The binder, a nanobody, covers a patch of strands and loops near the C-terminus of its target, a peptidase inhibitor family I36 protein from Actinophytocola xanthii. The surface mixes aromatic side chains, acidic groups and exposed backbone. All structures and effects on binding described here come from prediction, with no laboratory measurement behind them.

Target sequence: MVSTAAAAPGDATPDARHGVPALLTKQAASAAELRAQLDLQLELFPGGRQTASNEISYGGGQFVVSYAQPGEKQVRAADCPSGWFCFYDRTNYGYPRGRLSDVGVQNLSTWGWENRTESVHNNTSTYVEFLDNNEGFLFCMESRAVSSDVNPWRNQADMVNRGGQHAFC

Starting nanobody: EVQLVESGGGVVQPGGSLRLSCAASGSDFSIERMAWYRQAPGKQRELVALINNLGDIRSADSVKGRFTISRVNAKDTVYLQMNSLRPEDTALYYCYMSTLEDGILDFYWGQGTLVTVSS

Predicted complex (target, then binder):
Amino acid sequence: MVSTAAAAPGDATPDARHGVPALLTKQAASAAELRAQLDLQLELFPGGRQTASNEISYGGGQFVVSYAQPGEKQVRAADCPSGWFCFYDRTNYGYPRGRLSDVGVQNLSTWGWENRTESVHNNTSTYVEFLDNNEGFLFCMESRAVSSDVNPWRNQADMVNRGGQHAFC
Amino acid sequence: EVQLVESGGGVVQPGGSLRLSCAASGSDFSIERMAWYRQAPGKQRELVALINNLGDIRSADSVKGRFTISRVNAKDTVYLQMNSLRPEDTALYYCYMSTLEDGILDFYWGQGTLVTVSS
């Protein structure tokens, strides 16, 4: 049995998707609202530096979050840069998009991304595991694989583990 | 469209055995991984055992030594042999399969088969 329909982005239903305000999950309606999204991201998760009108980088490029521009389509092609793995707050690769590249275990709460992943593009040369808060296995993405919907694990991933050479899903 | 059919669930006493099976239908898919997950009342669905198309296996620590996953690729079928069953193994057991085609990873689930371990 698969899960019922996932909550829409920005939906404030009783799902446990709540360490971040709805402003950080919605598509901005205007340039002013986009600026408010970026300001709030920087306020709640300090240490980032804005690198584009819709983008904040942490740790000199360790983690990068990108927000949808006003008017962008919710359904899009998987667009993760080569060498990175990306996780999207909506199905069908809808923004906001987080991306990481480092090998090893990383906690998504550092950047406010726990419980937000609904689709994934692993554009790295190795696998990436998606894990719960206790490093419990949820699912794994093979090298160069995409998934437009990680149901039934939507909004459950809290940690990731990118494997090194010679590791398997 | 891939459809998964589980069978083999039932009621057994502690220490007993059951064998679950799950067959996929849908002739055009390359099945990458097959697995069993379970969900007990009030708990989250958890991985029990997983086997990929190369025969590599991952199992939950709680079932190692007692449960054995296997697959027959020619039949697109996965099995779970459950031995030395305990009351805490009581759960709805779901068959899971993933497909990888042209870089697209898709996930499929069965409806679940109930296993009850009680004296």

Numbering runs sequentially along each chain, without an antibody scheme. Every substitution is in the binder, and each variant is compared with the template, the best design so far.

What does E32Y do in CDR1, where the glutamate lies near the like charge of target E142? The variant ranks worse. The model cannot place it with confidence, so removing that apparent repulsion is evidently not enough.

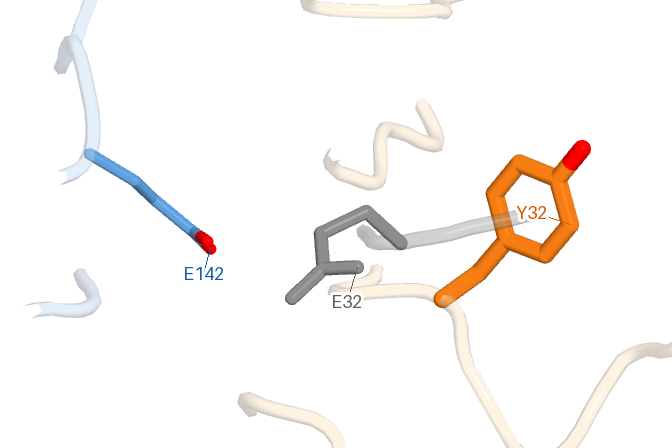
E32Y near target E142, with the old side chain in gray, the new one in orange and the target in blue. Here and below, any dashes link polar atoms that lie close in one sampled model; the text goes by what most predictions agree on, which may be fewer bonds.

How does F107L fare in CDR3, where the phenylalanine rests against target V150 and W153? It is predicted to impair binding. No reliable pose emerges, perhaps because leucine cannot supply the broad face of a ring.

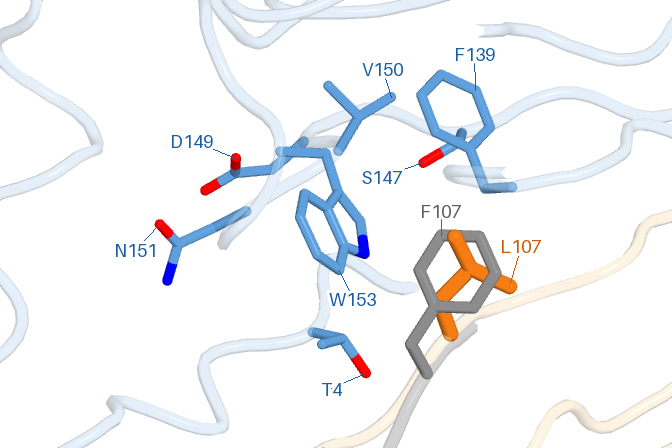
F107L with target residues including V150 and W153.

What about L105Q, at a CDR3 leucine that lies against target M141 and pairs its backbone with V146? The modelled interaction gets much stronger, and this becomes the template. Glutamine keeps both contacts, adds packing against target A145, and hydrogen-bonds to the backbone of C140 and E142. Its amide probably satisfies backbone groups that leucine could only cover.

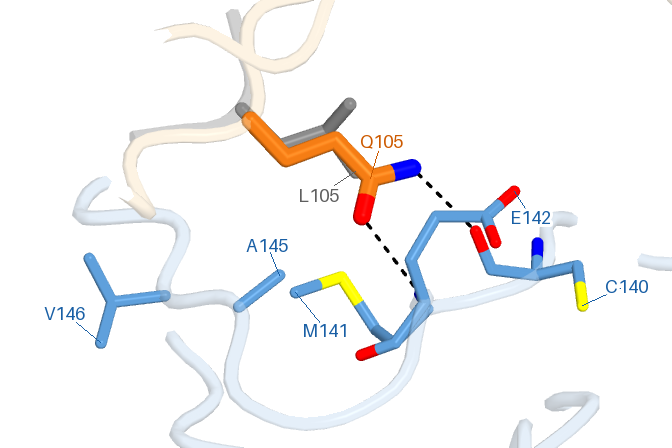
L105Q with target C140, M141, E142, A145 and V146.

Suppose Q105L is combined with D56L in CDR2 and L100V and I104M in CDR3? Binder D56, L100 and I104 touch target F168, E142 and V146 respectively, while Q105 makes the bonds just described. This variant is far less likely to bind, by the model, and has no dependable pose. Losing the amide plausibly contributes, though the other substitutions may too.

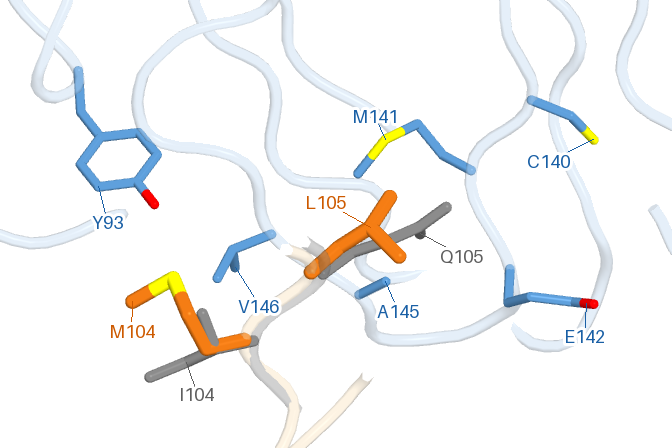
Q105L and I104M with target residues including C140, M141, E142 and V146.

What happens with G103F, at a CDR3 glycine whose backbone hydrogen-bonds to that of target V146? The ranking is essentially unchanged, and the template keeps glycine. The backbone bond survives and the ring lies against target R144, so there seems to be room for a side chain but little to gain from this one.

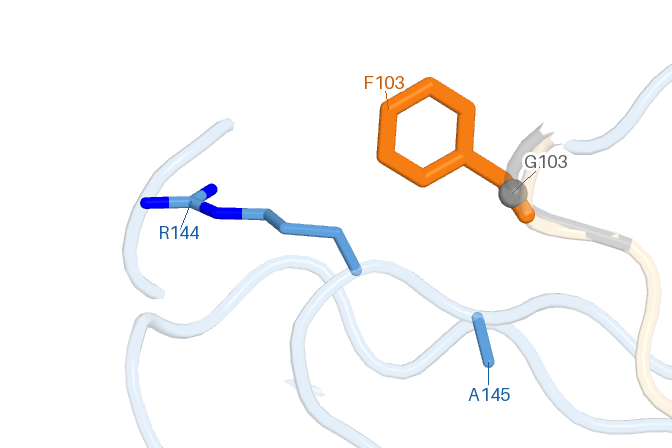
G103F beside target R144 and A145.

And Q105K, which puts lysine where glutamine bonds to the backbone of target C140 and E142? It is predicted to weaken binding sharply, leaving the model unsure where the nanobody sits. A positive charge might seem suited to E142, but lysine is longer and can only donate hydrogen bonds, so it probably cannot reproduce the amide's fit.

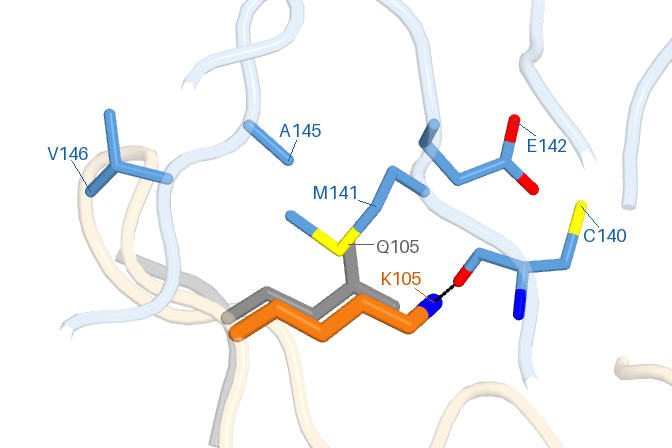
Q105K with target C140, M141, E142, A145 and V146.

What follows from R33K in CDR1, L50V and R58F in CDR2, and G103D together? Binder R33 and R58 form salt bridges with target E142 and E129, L50 grazes C169, and G103 pairs with V146. The variant ranks worse. K33 bonds to the backbone of target C169, V50 and F58 only brush F168, and D103 keeps its backbone bond while touching R144. Both salt bridges are gone and binder E32 again sits near E142, so poorer charge matching is a possible cause.

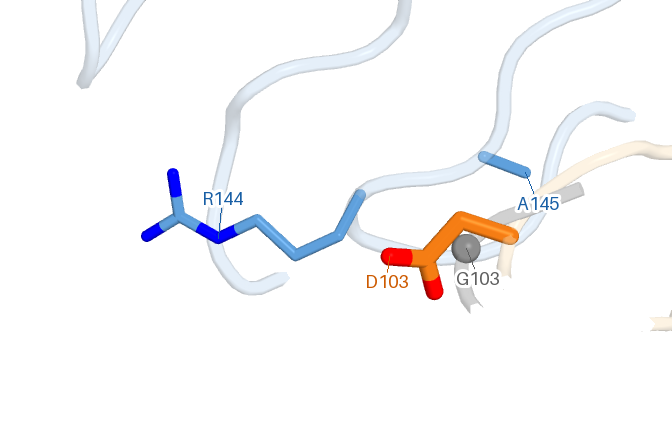
G103D beside target R144 and A145.

How does CDR2 respond to N52T, D56T, I57K and R58H? Binder D56 rests on target F168, N52 and I57 skim it, and R58 pairs with E129. The modelled interaction gets weaker. T52 just reaches target C169, and the other new residues find no lasting partner. Binder R33 also loses its salt bridge as E32 comes against target E142. These losses may add up, but no single substitution can be blamed.

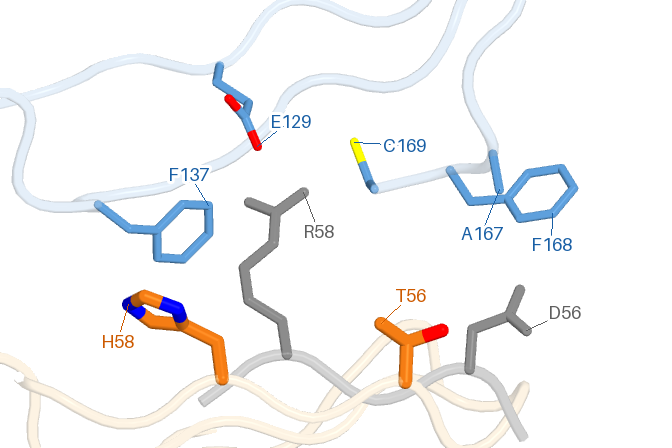
R58H and D56T with target residues including E129, F137 and F168.

What does F107I do, given that the template's ring now nestles against target F139, M141 and W153? The model finds this variant less likely to bind. Isoleucine retains only a glancing contact with W153, suggesting that hydrophobicity without the ring's reach is insufficient.

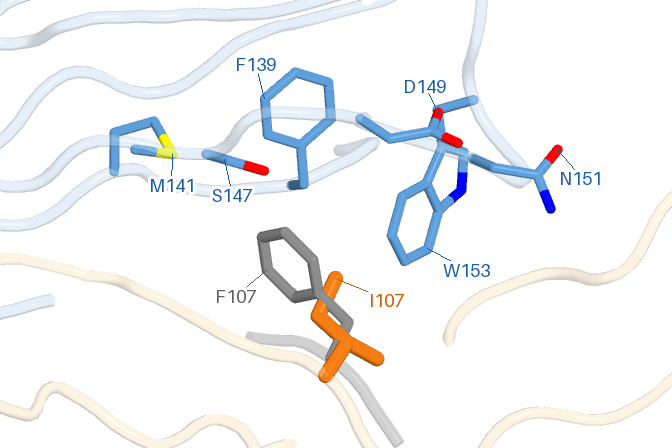
F107I with target residues including F139, M141 and W153.

Now what of L50I, R58K, G103L and F107Y together? The old residues respectively graze target C169, bridge to E129, pair with V146, and lie against F139, M141 and W153. The combination is predicted to impair binding. I50 meets target F137, K58 preserves the salt bridge, and L103 keeps the backbone bond and touches R144. Y107, however, packs only against F139, a loss that may outweigh the additions.

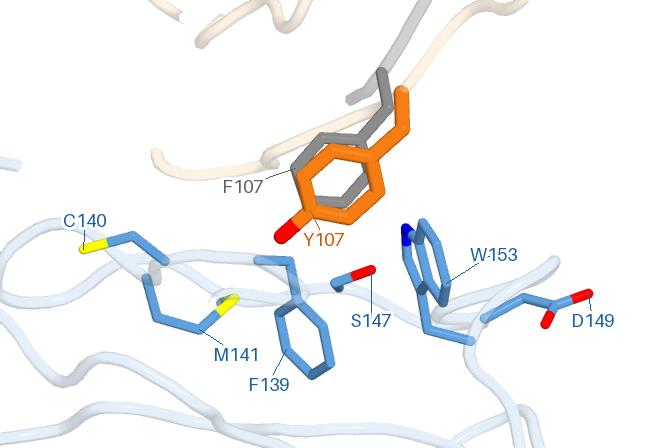
F107Y with target residues including F139, M141 and W153.

Where does Q105I lead, replacing the glutamine that lies over target M141 and A145 and bonds to the nearby backbone? It ranks far worse, with no trustworthy pose. Like leucine, isoleucine has no polar tip, and its branch near the main chain may also fit poorly.

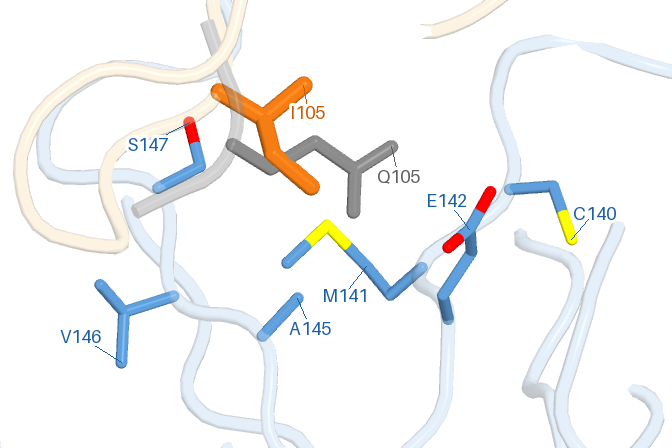
Q105I with target residues including C140, M141, E142 and V146.

What comes of N52W, at a CDR2 asparagine that only just meets target F168? The modelled interaction weakens. Tryptophan lies against target C169 and hydrogen-bonds to its backbone, but the nanobody shifts position. Accommodating the large ring may cost more than those contacts return.

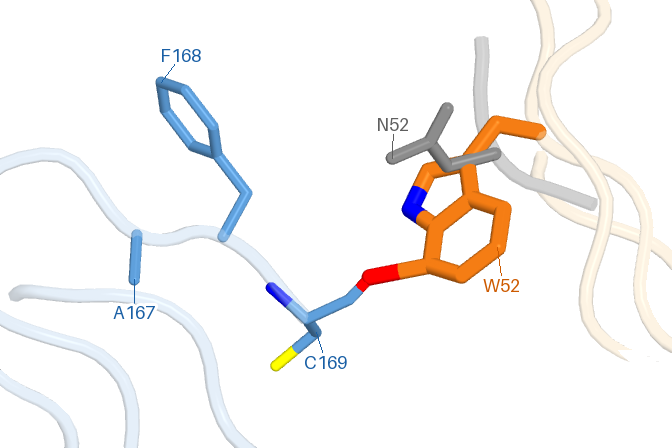
N52W beside target A167, F168 and C169.

How does F107L behave alongside Q105, with the phenylalanine touching target F139, M141 and W153? Predicted binding is much weaker, and again the model cannot settle on a pose. The glutamine apparently does not compensate for losing the ring.

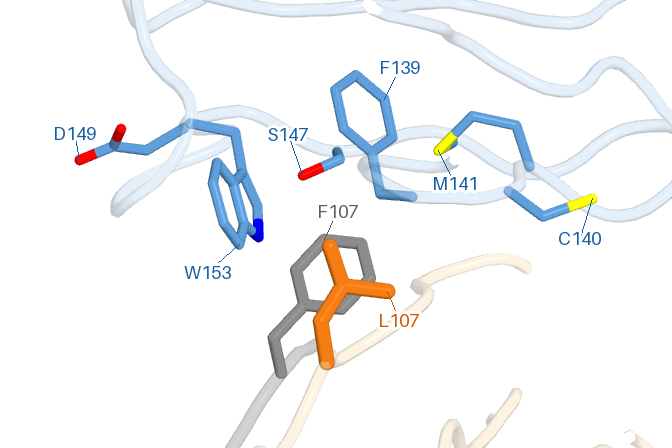
F107L with target residues including F139, M141 and W153.

And F107Y alone, which adds just a hydroxyl to the ring among those same target residues? It ranks worse. Tyrosine makes only faint contact with target F139, M141 and S147, and none with W153. The hydroxyl probably keeps the ring from seating as phenylalanine does.

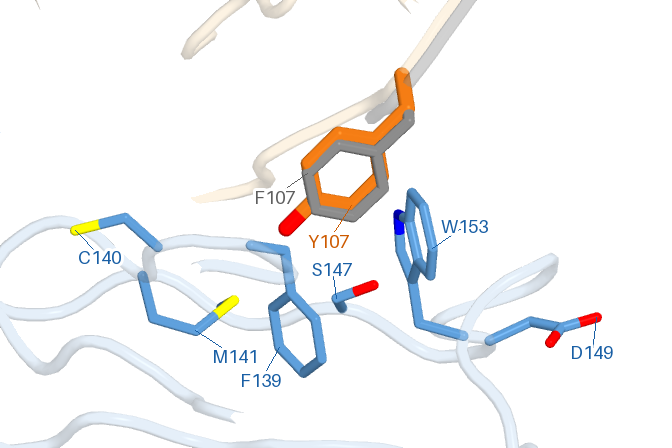
F107Y with target residues including F139, M141, S147 and W153.

What results from E32R and R33I in CDR1, N53K in CDR2 and I104T in CDR3? Binder E32 and N53 have no stable partner, R33 forms a salt bridge with target E142, and I104 rests on V146. The variant is predicted to strengthen binding greatly and becomes the template. I33 gives up the salt bridge but packs against target E142 and C169, T104 merely brushes V146, and R32 and K53 make no persistent contact. The new packing may help, as may a more positive binder facing an acidic patch, but the contacts do not clearly explain the gain or show which substitution supplies it.

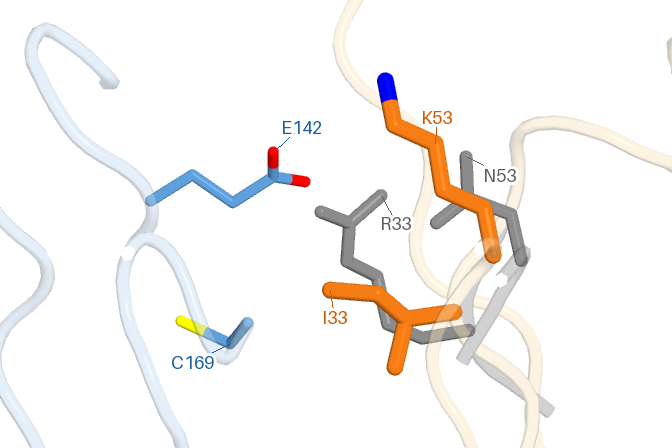
R33I and N53K with target E142 and C169.

This variant, carrying E32R, R33I, N53K, I104T and L105Q, is the best overall. It ranks far better than the start, and its interface is predicted with confidence.

Final nanobody: EVQLVESGGGVVQPGGSLRLSCAASGSDFSIRIMAWYRQAPGKQRELVALINKLGDIRSADSVKGRFTISRVNAKDTVYLQMNSLRPEDTALYYCYMSTLEDGTQDFYWGQGTLVTVSS

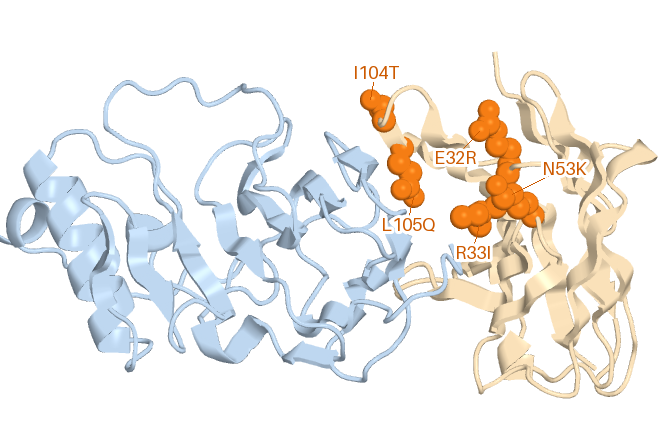
The final complex, with the target in pale blue, the binder in pale orange and side chains that differ from the start as orange spheres.

So what does this target want? The predictions favor a CDR3 that pairs backbones with target V146 through binder positions 103 and 105. They favor glutamine at 105, whose amide reaches the backbone of target C140 and E142, and phenylalanine at 107, against W153. Binder Y37, Y96 and W109 also gather around W153, L47 and L50 cover target F137, and L100 lies against E142 and A145, though none of these was varied alone.

With less certainty, the predictions favor keeping binder R58 opposite target E129, and taking I33, R32, K53 and T104 as a set. The salt bridge to target E142 appears dispensable in that company, and binder position 103 tolerates a bulky side chain without predicted benefit. They argue against leucine, isoleucine or lysine at 105, leucine, isoleucine or tyrosine at 107, tyrosine at 32 and tryptophan at 52.